# A minibinder on the strand edge of an AfsA-related hotdog domain

The binder covered an exposed strand of the target, the helix beside it and the surrounding loops. The target was an AfsA-related hotdog domain-containing protein from an unclassified Streptomyces. All structures were modelled, and each effect on binding was a computational judgement of the interface, not a measurement.

Target sequence: MGRLSPTDVVLSPTTTPNTWQLRVDTRHPVLFDHPVDHAPGMLLAEAARQAAIAATGTTTPLIPTEIHSTYDHYVELDTPCHIHARPLPTTTPHHHVDITATQNGKEMFHTTLTTTPLP

Starting binder, 94 residues: QEIIDKIELLIMKLEKILNEAIDGADYDDGTTGYRLKFEIVSKDGDTVELKIDVELKVKLSEKAVKDLEDALKDVLKDSDVKVKKFKPTIPNPV

The binder's first strand paired with the target's along Thr65 to Tyr71, while its first helix reached from target Ile63 across to Met42 and Tyr71. Mutations were always in the binder. Each variant was made from the reference, the best design so far, and compared with it.

## The first helix and the paired strand

Variant 1 had arginine in place of Ile7, which packed on target Ile63, and serine in place of Ala25, whose backbone hydrogen-bonded to target Tyr74. Predicted binding was on a par with the reference. Both contacts survived, probably because arginine has a hydrocarbon stem and the bond at 25 needed only backbone.

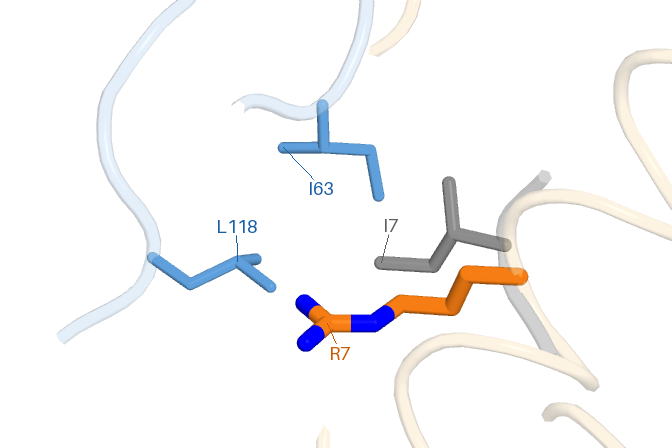
Arginine in place of Ile7 near target Ile63 and Leu118, with the old side chain gray, the new one orange and target residues blue. The close-ups each come from a single predicted structure, whose polar contacts are dashed; the discussion ignores those that don't recur across predictions.

Variant 2 had tryptophan in place of Phe38, which paired with and packed on target Thr65. The model expected unaltered binding. Tryptophan also reached target Ile63 and hydrogen-bonded to the Pro64 backbone, but the helix shed contacts, including Ile7 on Ile63, perhaps cancelling any benefit.

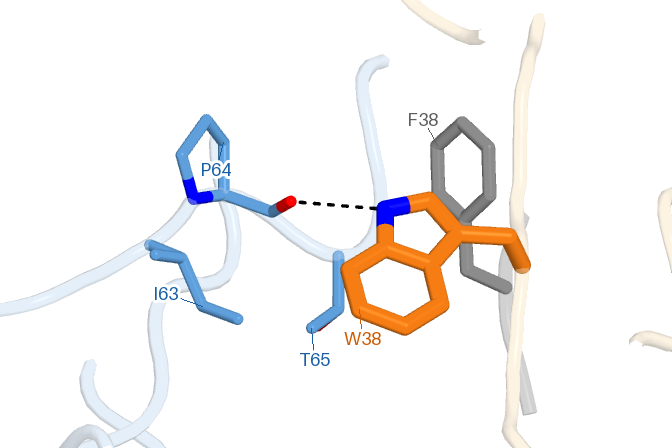
Tryptophan in place of Phe38, with target Ile63, Pro64 and Thr65.

Variant 3 had phenylalanine in place of Glu15, which grazed target Met42, Ala45 and Ile67, and methionine in place of Ile22, which packed on target Tyr71. Much predicted affinity was lost. Phe15 packed on Ala45 and Ile67 and Met22 stayed on Tyr71, but binder Arg35 lost its hydrogen bond to target His68. The ring may have crowded the interface, though neither mutation was tested alone.

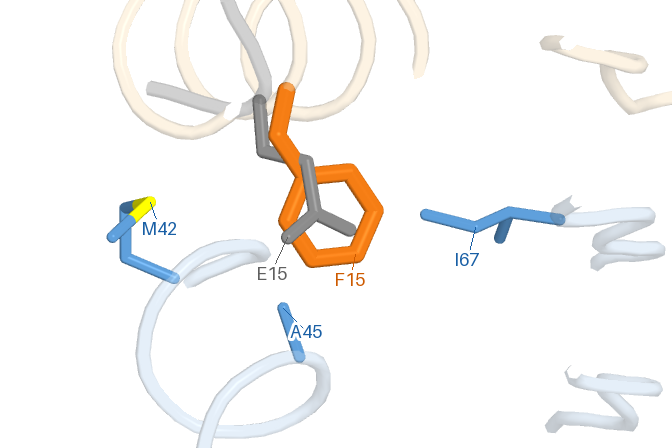
Phenylalanine in place of Glu15, with target Met42, Ala45 and Ile67.

Variant 4 had only alanine in place of Ile22, the helix's contact with target Tyr71. This was predicted to weaken binding. Alanine still touched the ring, but a methyl group presumably covered it less well.

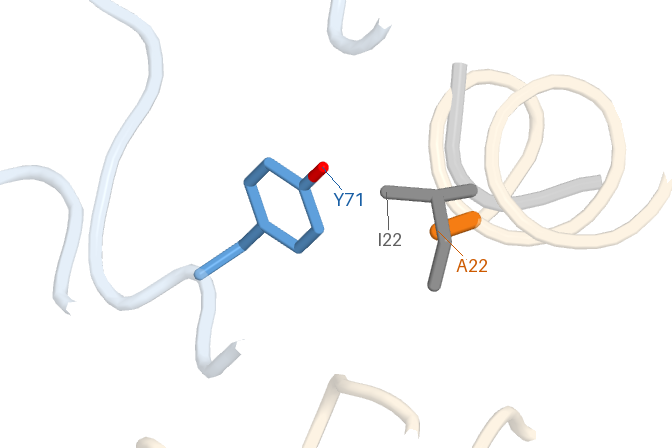
Alanine in place of Ile22, with target Tyr71.

Variant 5 had asparagine in place of Gly30, which brushed target Asp72, and glutamate in place of Gly33, which lay lightly against target Ser69 to Tyr71. The computed result was a loss of binding. Asn30 found no steady partner, while Glu33 hydrogen-bonded to target His68 and Thr70. Losing glycine's flexibility at either site may have outweighed those bonds.

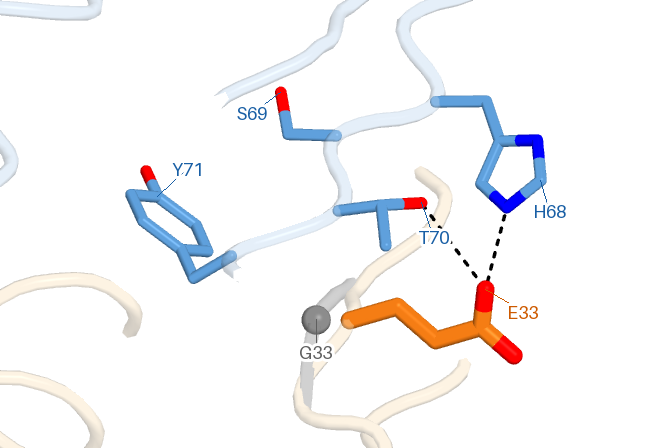
Glutamate in place of Gly33, with target His68, Ser69, Thr70 and Tyr71.

Variant 6 had glutamine in place of Met12, which packed on target Arg3, and methionine in place of Tyr27, which lay across target Tyr71 to Tyr74. The model expected much the same binding. Gln12 made only glancing contacts, but Met27 held target Tyr71, His73 and Tyr74, suggesting that a flexible hydrophobic chain could stand in for the ring.

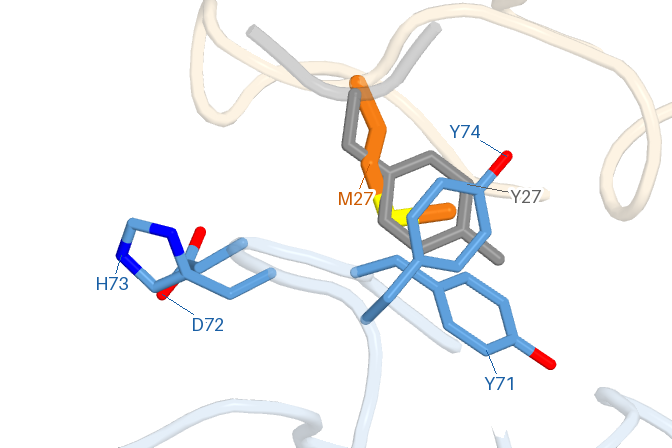
Methionine in place of Tyr27, with target Tyr71, Asp72, His73 and Tyr74.

Variant 7 had tyrosine in place of Leu36, which paired with and packed on target Ile67. Predicted affinity fell. Tyrosine kept both interactions, so the contacts offered little explanation; a polar ring may have fitted this nonpolar spot less well.

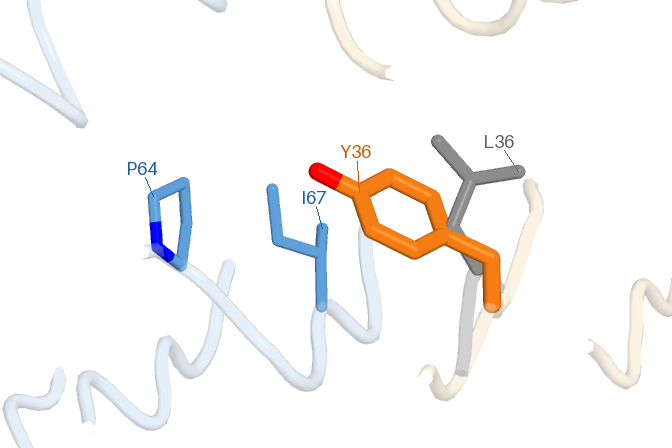
Tyrosine in place of Leu36, with target Pro64 and Ile67.

Variant 8 had isoleucine in place of Leu9, which packed on target Arg3, and lysine in place of Gly33, which skimmed the target strand. Together they made modelled binding far weaker. Ile9 touched target Pro6, Lys33 paired through its backbone with target Ser69, and binder Asp23 lost its hold on target Pro40 and Gly41. The helix may have shifted, through either mutation.

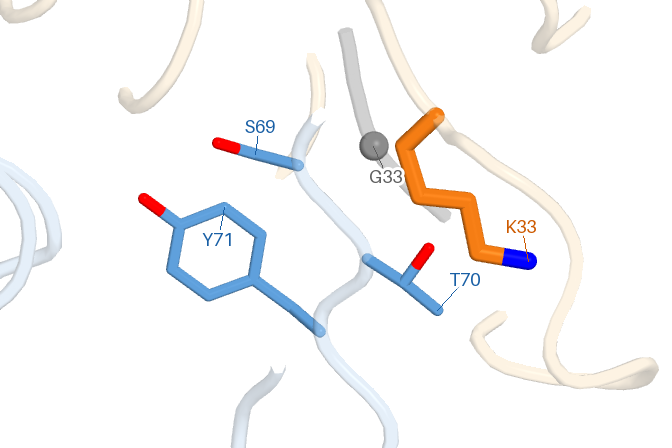
Lysine in place of Gly33, with target Ser69, Thr70 and Tyr71.

Variant 9 had aspartate in place of Glu8, which grazed target Leu62 and Pro64, and arginine in place of Ile22, on target Tyr71. Computed binding matched the reference. Asp8 remained peripheral, and Arg22 packed on Tyr71, its long stem plausibly supplying cover that alanine could not.

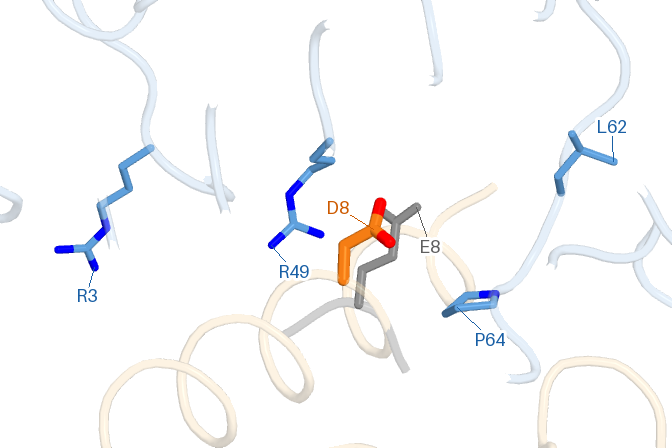
Aspartate in place of Glu8, with target Arg3, Arg49, Leu62 and Pro64.

Variant 10 had asparagine in place of Asp23, which packed on target Pro40 and hydrogen-bonded to the Gly41 backbone, and histidine in place of Leu36, on target Ile67. The model expected diminished binding. Asn23 gave up both contacts and merely brushed target His34, while His36 kept leucine's. The lost anchor, another polar ring at 36, or both could have been responsible.

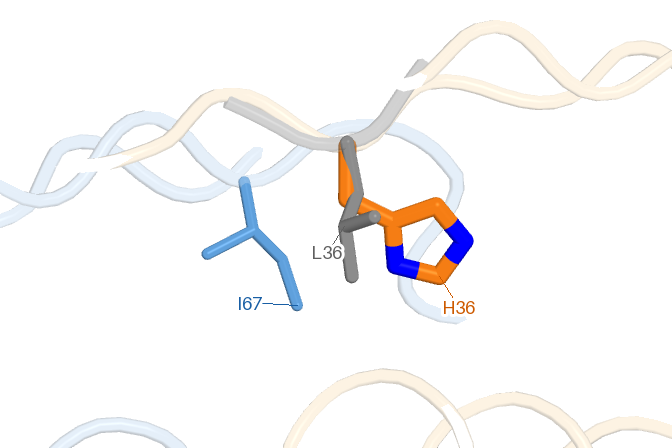
Histidine in place of Leu36, with target Ile67.

Variant 11 had lysine in place of Tyr27, which covered target Tyr71 to Tyr74, and glutamate in place of Ile40, which packed on target Ile63. Predicted affinity declined. Lys27 kept the same partners as methionine had, whereas Glu40 had no steady contact. That hinted at a cost of placing charge by the hydrophobic Ile63, without isolating it.

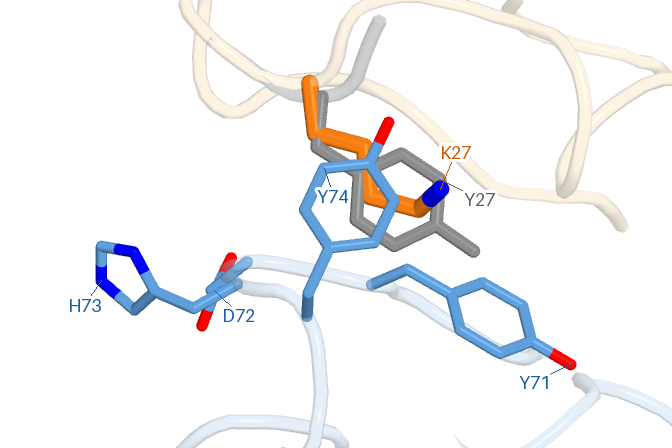
Lysine in place of Tyr27, with target Tyr71, Asp72, His73 and Tyr74.

## The middle of the helix and the facing strand

Variant 12 had methionine in place of Asn19 and glutamine in place of Arg35. Asn19 had packed on target Gly41 and Met42 and hydrogen-bonded to Tyr71; Arg35 had formed a salt bridge with target Glu66 and a hydrogen bond with His68. Binding was predicted to be much weaker. Met19 added packing on target Ala45 and Gln35 still rested on His68, but those polar bonds were gone, and packing apparently could not replace them.

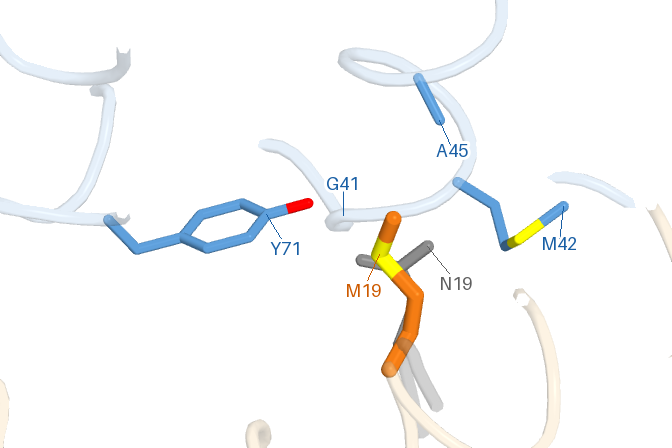
Methionine in place of Asn19, with target Gly41, Met42, Ala45 and Tyr71.

Variant 13 had aspartate in place of Glu20, which sat near the like charge of target Asp33. Predicted binding showed a gain, and this became the reference. Asp20 was still close to Asp33, so relief of repulsion was not evident. Binder Glu15 now packed on target Ile67 and Lys16 on target Val30, suggesting that the helix had settled better.

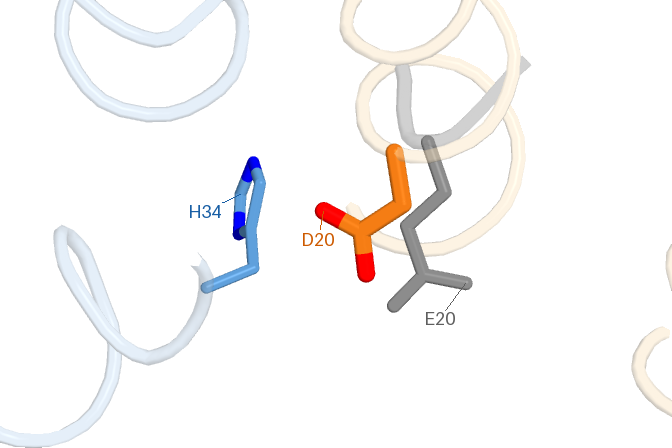
Aspartate in place of Glu20, with target His34.

Variant 14 had proline in place of Thr32, backbone-paired with target Tyr71, and leucine in place of Tyr34, which paired with target Ser69 and packed on it and Tyr71. The model expected no real change in binding. The backbone bonds persisted, and Pro32 gained packing on Tyr71 as Leu34 lost it, possibly an even trade.

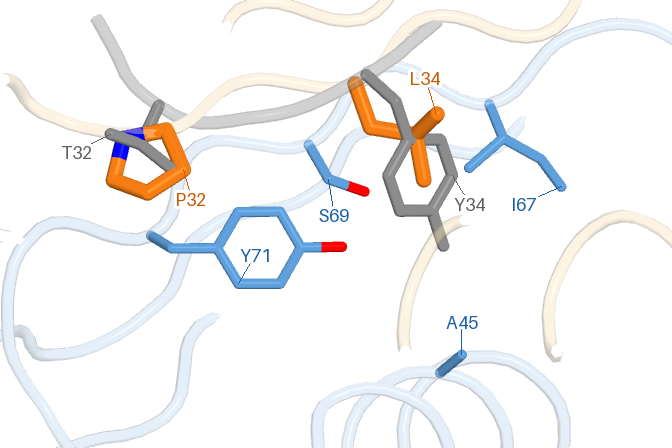
Leucine in place of Tyr34 and proline in place of Thr32, with target Ala45, Ile67, Ser69 and Tyr71.

Variant 15 had tryptophan in place of Ile22, against target Tyr71. Predicted affinity dropped sharply. Tryptophan packed on Tyr71, but binder Glu15 came off target Met42 and Ile67, and Lys16 off Val30. The rigid double ring probably pushed the helix away where slender arginine had been tolerated.

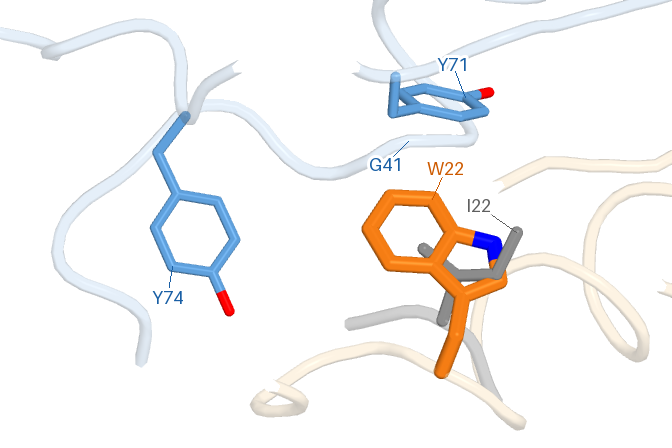
Tryptophan in place of Ile22, with target Gly41, Tyr71 and Tyr74.

## The early helix turns and the strand's flanks

Variant 16 had methionine in place of Ile4, which packed on target Ile63 and Leu118, and phenylalanine in place of Met12, which by now rested on target Leu4 and Met42. Modelled binding tightened, and both were carried forward. Met4 added target Pro61 and Leu62, and Phe12 added target Gly2 and Val30. Broader hydrophobic cover was the likely reason, though their shares could not be separated.

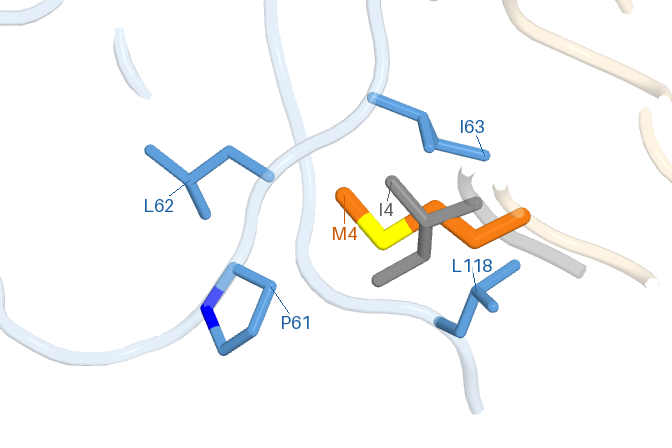
Methionine in place of Ile4, with target Pro61, Leu62, Ile63 and Leu118.

Variant 17 had tyrosine in place of Lys16, which packed on target Val30 and Met42 and formed a salt bridge with Asp33, and arginine in place of Phe38, on target Thr65. Computed binding fell below the reference. Tyr16 hydrogen-bonded to Asp33 and the Val30 backbone, and Arg38 kept phenylalanine's contacts. The lost charge pair may have mattered, as may binder Met4 leaving target Pro61 to Ile63.

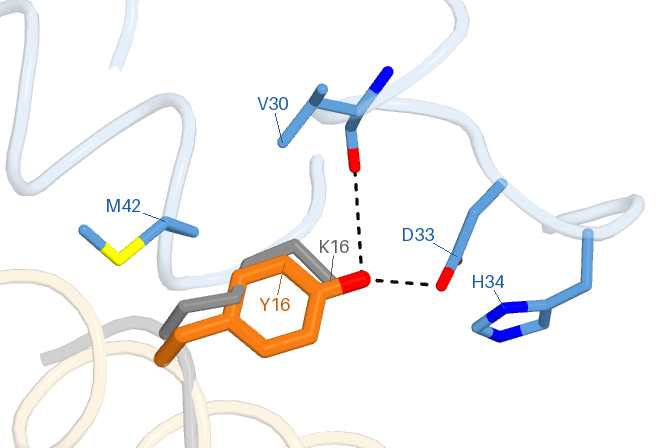
Tyrosine in place of Lys16, with target Val30, Asp33, His34 and Met42.

Variant 18 had isoleucine in place of Thr31, which had no steady target contact, and asparagine in place of Phe38, on target Thr65. The model expected improved binding, and both were kept. Asn38 held Thr65 and hydrogen-bonded to the target Pro64 backbone, as tryptophan had without benefit, but with less bulk. Ile31 made no steady contact, yet may have shaped its loop, where binder Ala25 and Gly30 gained backbone bonds to target Tyr74 and Asp72.

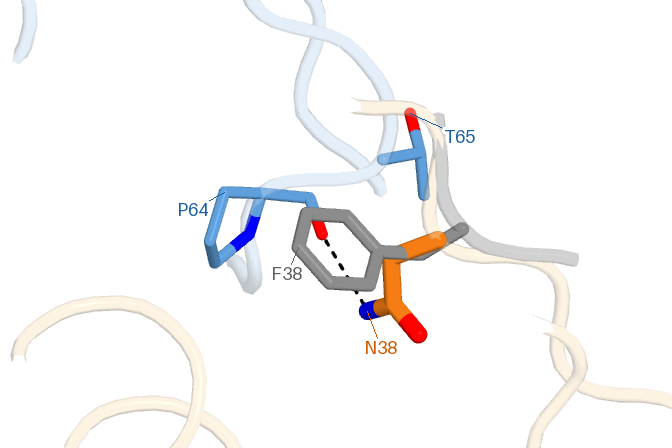
Asparagine in place of Phe38, with target Pro64 and Thr65.

## What the predictions favored

Variant 18 was the best overall, carrying Met4, Phe12, Asp20, Ile31 and Asn38. Its modelled interface was confident, and its predicted binding far better than the starting design's.

Final binder: QEIMDKIELLIFKLEKILNDAIDGADYDDGITGYRLKNEIVSKDGDTVELKIDVELKVKLSEKAVKDLEDALKDVLKDSDVKVKKFKPTIPNPV

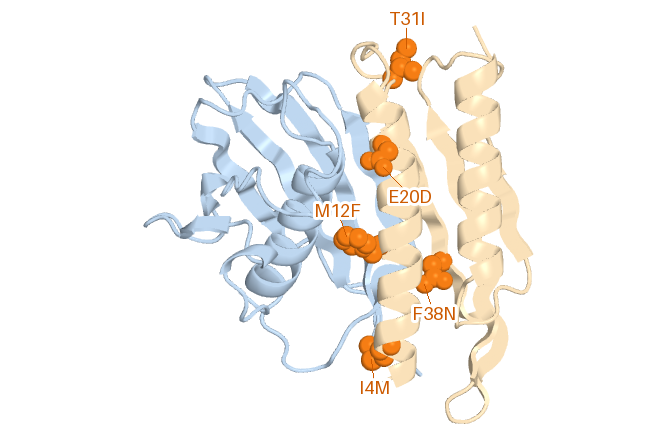
The final complex, with the target pale blue, the binder pale orange and side chains that differ from the start as orange spheres.

The predictions favored a binder strand paired through positions 32, 34, 36 and 38 with target Tyr71, Ser69, Ile67 and Thr65, with leucine at 36 and, tentatively, a compact hydrogen-bonding side chain at 38. Hydrophobic residues suited positions 4 and 40 by target Ile63, and 12 by target Val30 and Met42. Target Tyr71 was best served by a medium or slender side chain at 22, with Tyr27 or methionine alongside.

The best designs had aspartate at 20 and kept the polar anchors: binder Lys16 to target Asp33, Asn19 to Tyr71, Asp23 to Gly41, and Arg35 to Glu66 and His68. Evidence for those anchors came from paired mutations, as did the cautions against phenylalanine at 15, glutamate at 40 and replacing Gly33. The clearest choices to avoid, each tested alone, were alanine or tryptophan at 22 and tyrosine at 36.